A tryptophan is the landmark of this site. It belongs to the target, a metalloregulator of the ArsR/SmtB family from Actinomycetota, one of a group of transcription factors best known for releasing DNA when they bind metal ions. Around the tryptophan lie leucines and a valine, and nearby are several arginines, so a binder here has to satisfy both a greasy surface and a positively charged one.

The binder is a nanobody. Each design below makes one or two replacements in the best version so far, called the reference. Structures and outcomes alike are computed, not measured: the effects on binding may be plausible, but they remain predictions. Residues are numbered sequentially along each chain shown, not by an antibody scheme.

Target sequence: MRAISHRARRRILLLADRDAIAAGELSEALGLANATTSEHLKVLRKCGLVTLQRDGTWRRYRTDRARLRTLERWLGGVVGSLGDHPAQEQR

Starting binder sequence: QVQLQESGGGLVQAGGSLRLSCAASGRTDNISVMAWFRQTPGKEREFVAAIIFVLGLILYADSVKGRLTISRGNAKNTVSLQMNVLKPDDTAVYYCAAGSMTERTIEPYWGQGTQVTVSS

Structure prediction before any mutation:
């Protein structure tokens, strides 16, 4: 059960990275109850990986790519790829 | 206000094993990731392994893949690093790190390190 929940959070990040997406659309795409999707979004939003955007009267969620990239760089930016190719900060 | 305590370092013969442990205490409710880094004198601190709790994602540096294994401990916000088939090149100070992620910031915390020495 925990493994399914973590897979769902990774899927949300992928879906919300392409375009801002409503919670109901995420529930439909993932095959999850609305309450379950809402809990995943709460967790992701609390840690800053997803932000809430208002689009008129709609609430849409978007993956914070800059924050995700910062996390990836902190954890793995020292590994293997440094120094021999353009890095994000060198562009 | 997060404190990290590493344990399990020491002296071991090449080919041997060690298990490092790290426990987080203090304000741990926003810890989203825990990781191991290592550093030898005169070199930059190098990433070893990480667990991103909220995503169930585990990452390894290529140099340690297959020999070192990060896992969650029994207690919340505890991680271990099982180190097998150790080589002299694995000699370093091993640091536990934790990332406290909030909507506005990522707050990194570091342990004081534990020495691992692998003799030939």
């Amino acid at each position: 059960m925990r493994a399914i929940s973590h897979r769902a959070r990774r899927r949300i990040l992928l879906l919300a990275d392409r375009d801002a997406i409503a919670a109901g659309e995420l529930s439909e795409a993932l095959g999850l109850a609305n309450a379950t999707t809402s809990e995943h979004l709460k967790v992701l939003r609390k840690c800053g990986l997803v932000t809430l955007q208002r689009d008129g009267t709609w609430r849409r969620y978007r993956t914070d790519r800059a924050r995700l990239r910062t996390l990836e760089r902190w954890l793995g930016g020292v590994v293997g790829s440094l120094g021999d190719h353009p890095a994000q900060e060198q562009r | 206000q997060v404190q990290l305590q590493e344990s399990g370092g020491g002296l071991v013969q090449a080919g041997g094993s060690l298990r490092l442990s790290c426990a987080a205490s203090g304000r741990t409710d926003n810890i989203s990731v825990m990781a191991w880094f290592r550093q030898t004198p005169g070199k930059e601190r190098e990433f070893v392994a990480a667990i991103i709790f909220v995503l169930g994602l585990i990452l390894y540096a290529d140099s340690v893949k297959g020999r070192l294994t990060i896992s969650r401990g029994n207690a919340k916000n505890t991680v271990s690093l099982q180190m097998n088939v150790l080589k002299p090149d694995d000699t370093a100070v091993y640091y536990c790190a934790a990332g406290s992620m909030t909507e506005r910031t990522i707050e990194p915390y570091w342990g004081q390190g534990t020495q691992v020495t692998v003799s030939s």

In the starting model, the target's Trp74 is covered by the binder's Val33, Ala97 and Pro108, while its Leu75 meets Phe47 and Ala50. In the second binding loop (CDR2), Val54 and Leu55 use their backbones to hydrogen-bond to the target's Arg9 and Arg10, and Leu55 also buries its side chain against Arg10, Leu13 and Leu49. In the third loop (CDR3), Met101 sits against Cys47, Leu49 and Leu71, Ile106 rests on Arg67 and Thr70, and the backbones of Thr102 and Thr105 hydrogen-bond to Arg67.

## Design 1: I52L

Ile52 lies in CDR2, where it makes only light contact with the target's Leu71 and Leu75. The replacement keeps the side chain greasy and the same size, changing only where it branches.

This design comes out behind in the prediction, so the reference stays as it is. Leu52 actually packs against the target's Leu71, and the binder's Leu57 gains contact with Arg10. The contacts therefore don't explain the result.

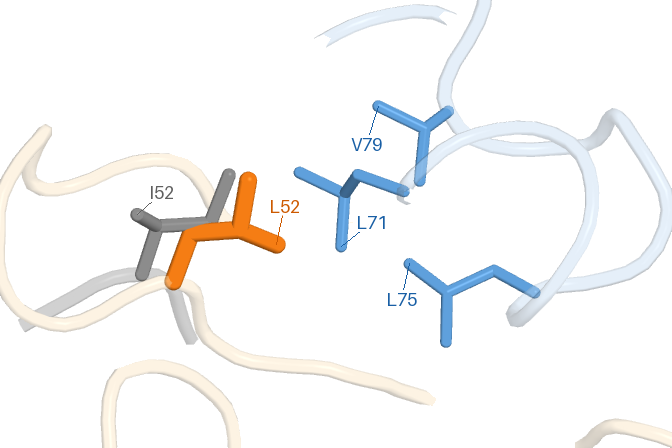
Close-up of I52L near the target's Leu71, Leu75 and Val79, with the old side chain in gray, the new one in orange and the target's residues in blue. Dashes in these pictures mark polar contacts in a single prediction; a bond that most other predictions lack is treated as absent in the text.

## Design 2: V33F and T105S

Val33, in the first binding loop (CDR1), packs against the target's Trp74. Thr105, in CDR3, offers a backbone hydrogen bond to Arg67. One replacement enlarges a greasy side chain; the other trims a small polar one.

The pair comes out ahead in the prediction, and both replacements enter the reference. Phe33 now covers the target's Leu71 and Leu75, while Ser105 has no steady contact. Elsewhere, the binder's Phe37 reaches Trp74, Ile52 reaches Val78 and Leu57 reaches Arg10. The larger aromatic ring probably helps by covering more greasy surface, but the two changes were not separated.

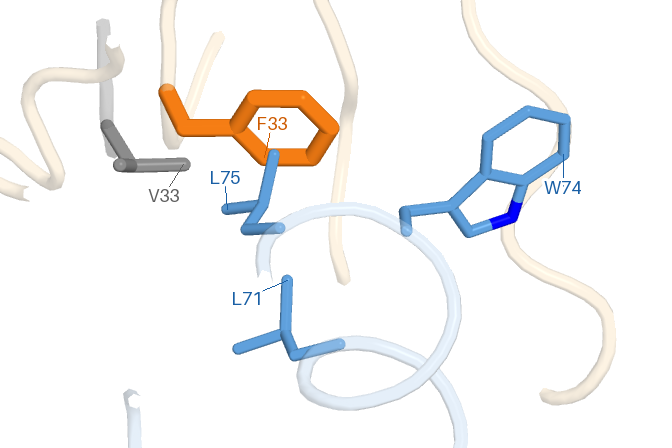
Close-up of V33F beside the target's Leu71, Trp74 and Leu75.

## Design 3: I58L and M101I

Ile58, near the end of CDR2, just grazes the target's Glu89. Met101 does more: it packs against Cys47, Leu49, Arg67 and Leu71, and its backbone hydrogen-bonds to Arg67. Both replacements are greasy for greasy.

Together they are computed to be unfavorable, and the reference is unchanged. Leu58 finds no steady contact. Ile101 keeps Cys47, Leu49 and Leu71 but loses Arg67, including the hydrogen bond. Phe33 and Ile52 also let go of the target's Leu75, and Ile52 of Val78, despite a few new contacts elsewhere. A shorter side chain at 101 may fill the site less well, though the share of each replacement is unknown.

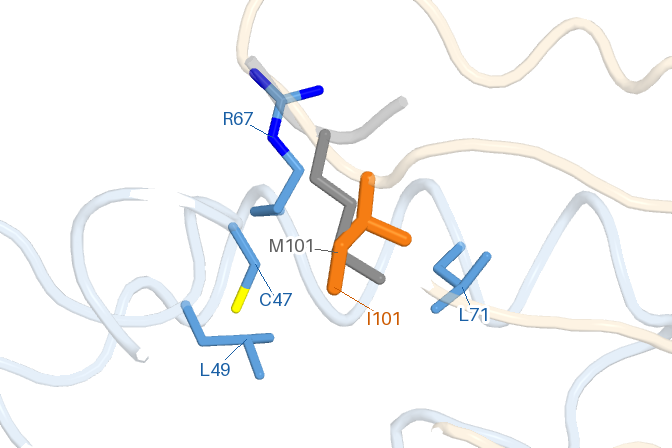
Close-up of M101I beside the target's Cys47, Leu49, Arg67 and Leu71.

## Design 4: P108L

Pro108 sits late in CDR3 and packs against the target's Trp74. Leucine is also greasy, but it lacks proline's rigid ring.

The design comes out behind in the prediction, and Pro108 stays. Leu108 still packs against Trp74, yet the whole binder shifts: Ile52 loses Val78, Leu55 loses Arg9 and Leu57 loses Ser81, while Glu103 gains a backbone-to-backbone hydrogen bond with Lys46. Since the local contact survives, the loss may come from a more flexible loop.

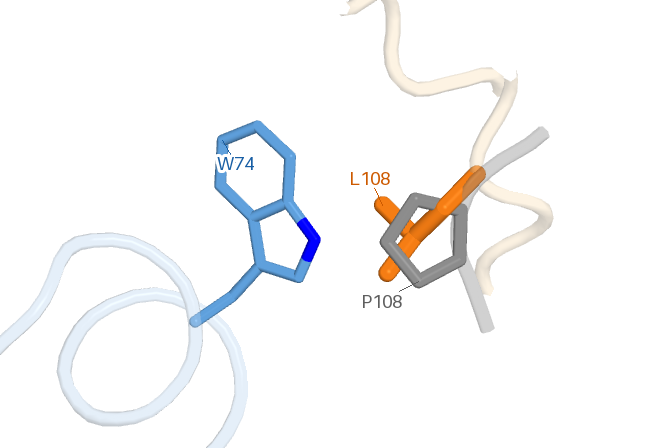
Close-up of P108L beside the target's Trp74.

## Design 5: F53S and L55F

These neighbors both lie in CDR2. Phe53 hydrogen-bonds to the target's His6 through its backbone. Leu55 packs against Arg9, Arg10, Leu13 and Leu49, and its backbone hydrogen-bonds to Arg10. One replacement removes a ring and the other adds one.

The pair falls far behind in the prediction, leaving the reference alone. The model no longer places the binder with confidence, so there are no new contacts to interpret. Phenylalanine may be too large for leucine's place at 55, but this design cannot separate that from the loss of Phe53.

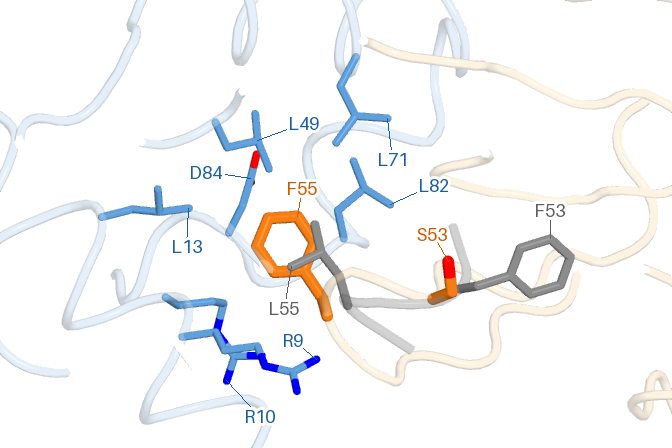
Close-up of L55F and F53S near the target's Arg9, Arg10, Leu13, Leu49 and other neighboring residues.

## Design 6: I58Y

Position 58 returns, still holding the isoleucine that only brushes the target's Glu89. Tyrosine is larger and adds both an aromatic ring and a hydroxyl group.

This replacement is computed to be favorable, and Tyr58 joins the reference. It packs against the target's Gln88 and Gln90. A likely reason is size: the longer side chain can cover a stretch of the target that isoleucine scarcely reaches.

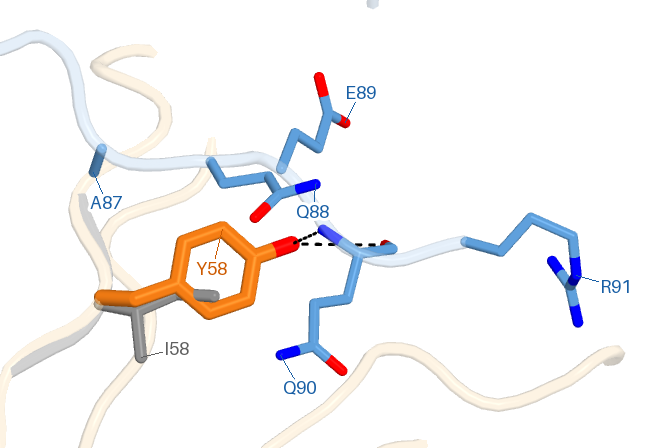
Close-up of I58Y among the target's Ala87, Gln88, Glu89, Gln90 and Arg91.

## Design 7: Y58D and I106K

Here Tyr58, packed on the target's Gln88 and Gln90, becomes a short acid. Ile106, in CDR3 and packed on Thr70, becomes a long base.

The result is strongly unfavorable by computation, and neither replacement is kept. Asp58 has no steady contact, and Lys106 only skims Trp74. The binder also shifts, with Phe37 losing Trp74, Ile52 trading Val78 for Leu71, Leu57 losing Ser81 and Phe47 gaining Val78. Two charged side chains probably make poor substitutes for packing surface, though the blame cannot be divided between them.

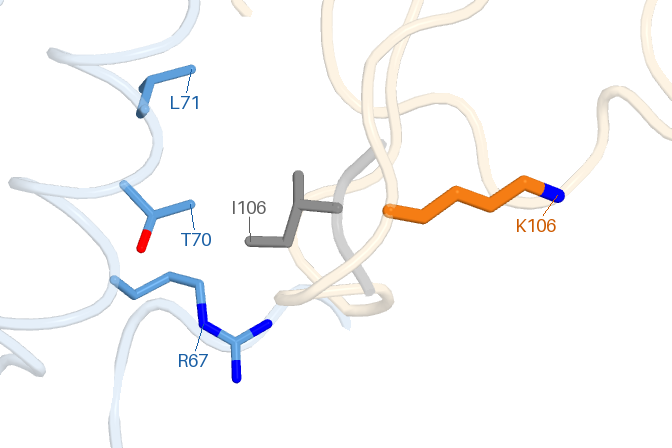
Close-up of I106K beside the target's Arg67, Thr70 and Leu71.

## Design 8: L55F

Now the replacement at 55 is tried alone. Leu55 still packs against the target's Arg9, Arg10, Leu13 and Leu49, and its backbone still hydrogen-bonds to Arg10.

On its own, L55F again lands far behind in the prediction, and Leu55 remains. No trustworthy placement of the binder emerges. This replacement is thus enough by itself to cause a large predicted loss, whatever F53S contributes. The added bulk of the ring is the likeliest reason.

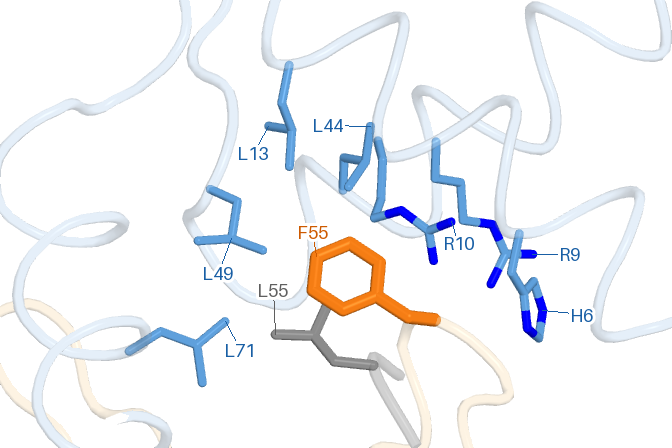
Close-up of L55F near the target's His6, Arg9, Arg10, Leu13, Leu44, Leu49 and Leu71.

## Design 9: I106Y

Ile106 packs only against the target's Thr70 in the current model. Tyrosine offers a broad ring and a hydroxyl in its place.

The design comes out ahead in the prediction, so Tyr106 is carried forward. Its side chain hydrogen-bonds to Arg67 and to the backbone of Cys47, and it packs against Arg67, Thr70 and Leu71. Nearby, the binder's Arg104 forms a salt bridge with Asp64, though it also sits close to the like-charged Arg67, and Ser105's backbone hydrogen-bonds to Trp74. Met101 loses Leu71 and Trp110 loses Trp74. Tyrosine plausibly suits this mixed spot because it can pack and hydrogen-bond at once.

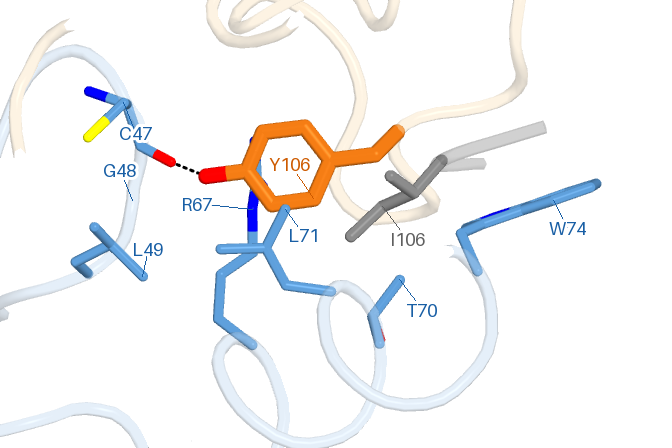
Close-up of I106Y among target residues including Cys47, Arg67, Thr70, Leu71 and Trp74.

## Design 10: F33N and Y106S

Both replacements exchange an aromatic residue for a small polar one. Phe33 covers the target's Leu71 and Leu75; Tyr106 has the packing and hydrogen bonds just described.

The pair is computed to be highly unfavorable, and the reference holds. Asn33 packs on Trp74 instead, while Ser106 has only slight contact with Thr70 and Trp74. Phe37 drops Trp74, and Ile52 drops Leu75 and Val78, although Ala35, Phe47 and Leu59 each gain a contact. Lost aromatic surface is a reasonable explanation, without saying which position matters more.

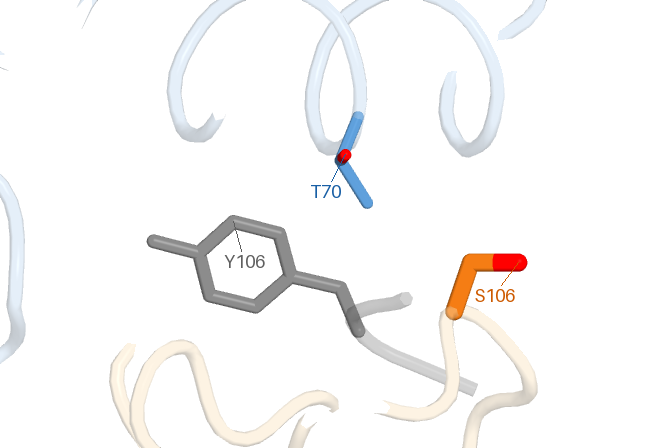
Close-up of Y106S near the target's Thr70, with the old binder laid onto the new pose.

## Design 11: Y58Q and S105M

In the current reference, Tyr58 packs against the target's Arg91, and Ser105 hydrogen-bonds to Trp74 through its backbone. Glutamine is polar but has no ring; methionine is longer and greasier than serine.

The prediction puts this design far behind, and both originals stay. Gln58 makes no steady contact. Met105 does pack, on Arg67 and Thr70, but the binder moves: Ile52 gives up Leu75 and Val78 for Leu71, and Leu57 leaves Arg10. A greasy side chain at 105 may compete for space near Tyr106, but the two effects are not separated.

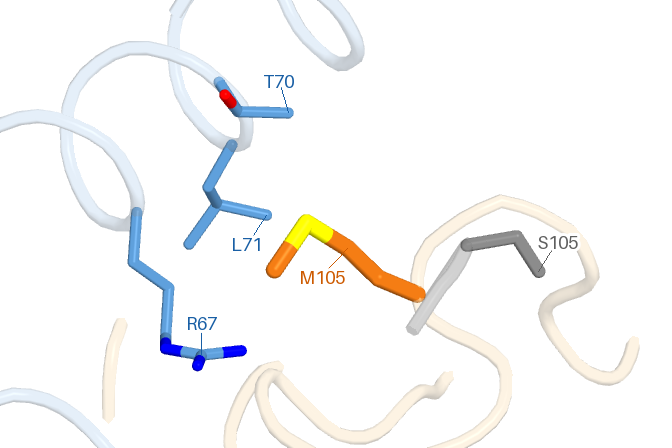
Close-up of S105M beside the target's Arg67, Thr70 and Leu71, with the old binder laid onto the new pose.

## Design 12: L59Y

Leu59, at the end of CDR2, packs against the target's Leu75. Tyrosine has served at two other positions, so it is worth guessing whether it serves here.

It comes out far behind in the prediction, and Leu59 is retained. Tyr59 only lightly touches Glu72 and Leu75. The binder shifts, and both Phe33 and Ile52 lose Leu75, with Ile52 losing Val78 as well. New contacts to Trp74, Leu71 and Leu49 do not make up for this. The larger, more polar side chain probably fits poorly beside Leu75.

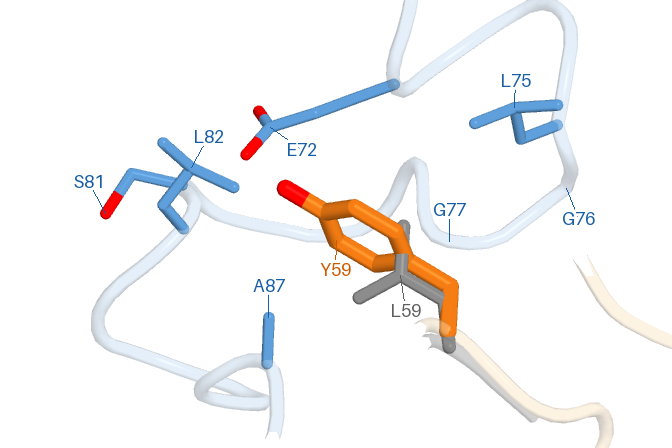
Close-up of L59Y near the target's Glu72, Leu75, Gly76, Gly77 and Ser81, among others.

## Design 13: I52W

Ile52 now packs against the target's Leu75 and Val78. Tryptophan, the largest side chain, replaces it.

This is computed to be strongly unfavorable, and Ile52 stays. Trp52 touches plenty: Leu49, Leu68, Leu71 and Val78. Its neighbors pay, however, as Phe33 loses Leu71, Ala50 loses Leu75 and Arg104 loses its salt bridge with Asp64. The extra bulk may crowd the residues around it.

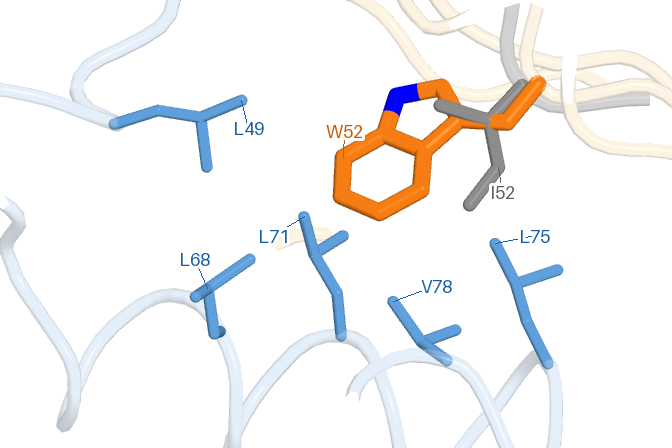
Close-up of I52W beside the target's Leu49, Leu68, Leu71, Leu75 and Val78.

## Design 14: I52F

The same isoleucine, with the same contacts to the target's Leu75 and Val78, gives way to phenylalanine, a smaller ring than tryptophan's.

The design still lands far behind in the prediction, and the reference does not change. Phe52 packs against Leu49 and Leu71 rather than Leu75 and Val78. Glu103 loses its backbone hydrogen bond to Arg67, and Arg104 moves away from both Asp64 and Arg67. Again, a ring seems too bulky for this position.

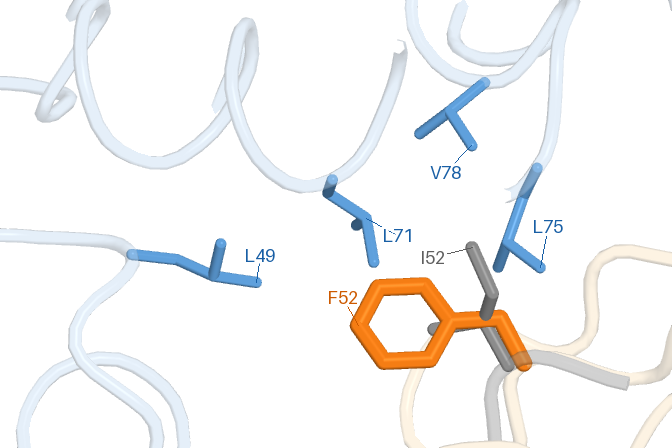
Close-up of I52F beside the target's Leu49, Leu71, Leu75 and Val78.

## Design 15: Y58F and Y106F

Each replacement removes just a hydroxyl group. Tyr58 packs against the target's Arg91. Tyr106 hydrogen-bonds to Arg67 and to the backbone of Cys47, and packs on Arg67, Thr70 and Leu71.

Small as the edits look, the pair is computed to be far less favorable, and both tyrosines stay. Phe58 barely meets Glu89. Phe106 still packs, on Arg67, Thr70 and Trp74, but without a hydroxyl it cannot make the two side-chain hydrogen bonds. The Arg104 salt bridge and Ser105's hydrogen bond also disappear. The missing hydroxyls are the natural suspects, with their shares unresolved.

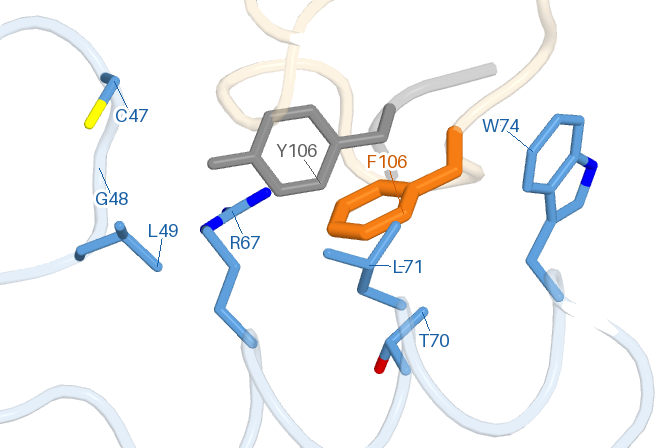
Close-up of Y106F among target residues including Cys47, Arg67, Thr70, Leu71 and Trp74.

## Design 16: F33N and G56R

Phe33 covers the target's Leu71 and Leu75. Gly56, in CDR2, lies lightly against His6, Arg10 and Gln88. Asparagine and arginine take their places.

The design falls far behind in the prediction, and neither replacement is adopted. The binder cannot be placed reliably, so new contacts cannot be read. Arginine at 56 would bring positive charge toward a region that already holds Arg9 and Arg10, a possible source of repulsion, but F33N may contribute just as much.

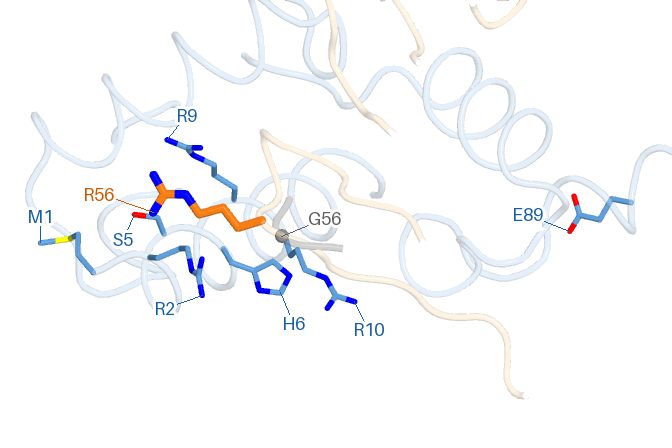
Close-up of G56R near the target's Arg2, His6, Arg9, Arg10 and Glu89, among others.

## Design 17: Y58V

Position 58 is now changed alone. Tyr58, packed on the target's Arg91, becomes a short, greasy valine.

The replacement is computed to be strongly unfavorable, and Tyr58 stays. Val58 has no steady contact, and the binder shifts: Ile52 loses Val78, Leu55 loses Arg9 and Leu57 loses Ser81, against gains at Trp74, Leu71 and Cys47. Valine is probably too short to cover this part of the target.

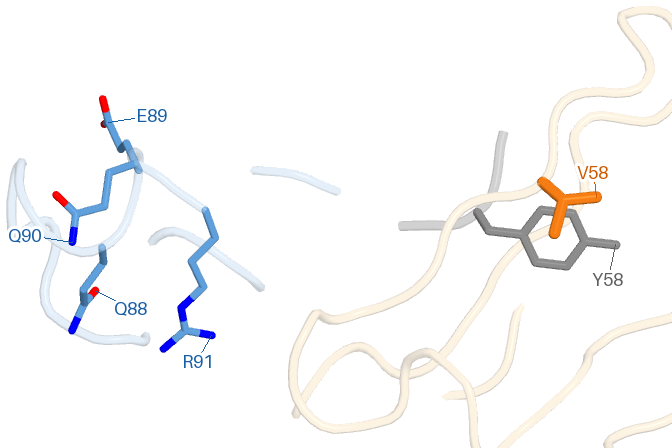
Close-up of Y58V among the target's Gln88, Glu89, Gln90 and Arg91.

## Design 18: Y106E

Tyr106 holds the target's Arg67, Thr70, Leu71 and the backbone of Cys47. Glutamate is negatively charged, so one might expect it to pair with Arg67.

In the prediction it comes out far behind, and the tyrosine remains. No such pairing appears; Glu106 makes only a backbone hydrogen bond to Trp74. Phe37 loses Trp74, Ile52 swaps Val78 for Leu71, and Leu57 loses Ser81. The charge apparently does not repay the loss of the aromatic ring.

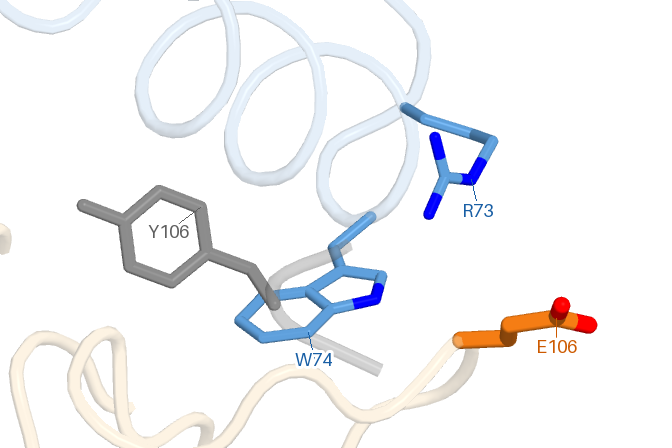
Close-up of Y106E near the target's Arg73 and Trp74, with the old binder laid onto the new pose.

## Design 19: N30D and Y106E

The same glutamate replaces Tyr106, with its packing and hydrogen bonds, this time alongside a change in CDR1: Asn30, which lightly touches the target's Lys46, becomes aspartate.

The pair is again computed to be far less favorable, and the reference stands. Asp30 has no steady contact, even with the oppositely charged Lys46, and Glu106 again keeps only a backbone hydrogen bond to Trp74. Because Y106E alone already brings a large predicted loss, the effect of N30D cannot be read here.

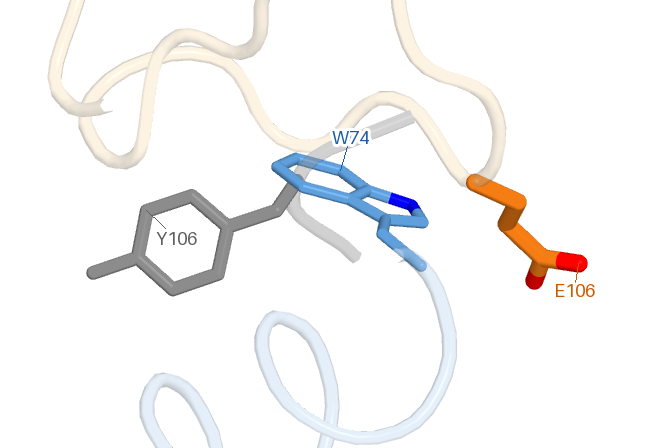
Close-up of Y106E near the target's Trp74, with the old binder laid onto the new pose.

## The best design

The overall best is the reference from Design 9, which carries V33F, I58Y, T105S and I106Y. It comes out far ahead of the starting binder in the prediction, and its modelled interface is confident.

Final binder sequence: QVQLQESGGGLVQAGGSLRLSCAASGRTDNISFMAWFRQTPGKEREFVAAIIFVLGLYLYADSVKGRLTISRGNAKNTVSLQMNVLKPDDTAVYYCAAGSMTERSYEPYWGQGTQVTVSS

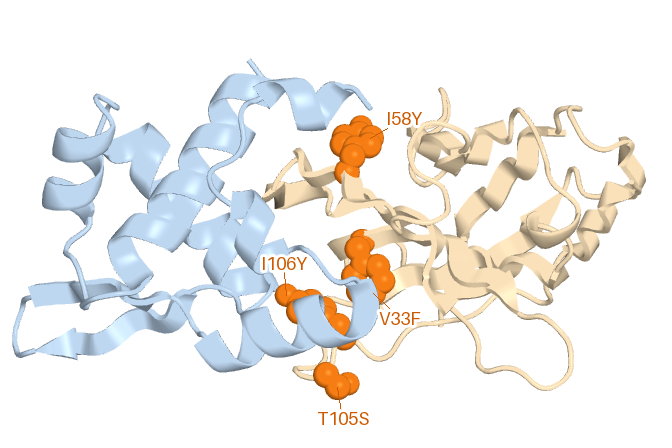
The whole final complex, with the target in pale blue, the binder in pale orange and the side chains that differ from the start as orange spheres.

## What this target wants from a binder

The predictions favor a greasy core set against the target's Leu71, Trp74, Leu75 and Val78, framed by groups that can deal with its arginines.

Position 106 has the clearest demand: a side chain that both packs and hydrogen-bonds. Tyrosine improves on isoleucine, and glutamate alone is far worse. Lysine, serine and phenylalanine also fail, though always with a second replacement. Position 58 likewise favors tyrosine, which beats isoleucine and, tested singly, far outdoes valine.

Other positions favor restraint. Ile52 is preferred over leucine, and by a wide margin over phenylalanine and tryptophan. Leu55 should not become phenylalanine, nor Leu59 tyrosine. Pro108 is better kept than changed to leucine.

Some lessons stay tentative. Phenylalanine at 33 and serine at 105 arrive together, and later changes at either position are always paired, so their separate values are unknown. The same caution covers Met101, Phe53 and Gly56.

What to avoid, then, is extra bulk at 52, 55 and 59, and charge in place of the tyrosine at 106. New contacts are also a poor guide by themselves: several designs gain them and still come out behind.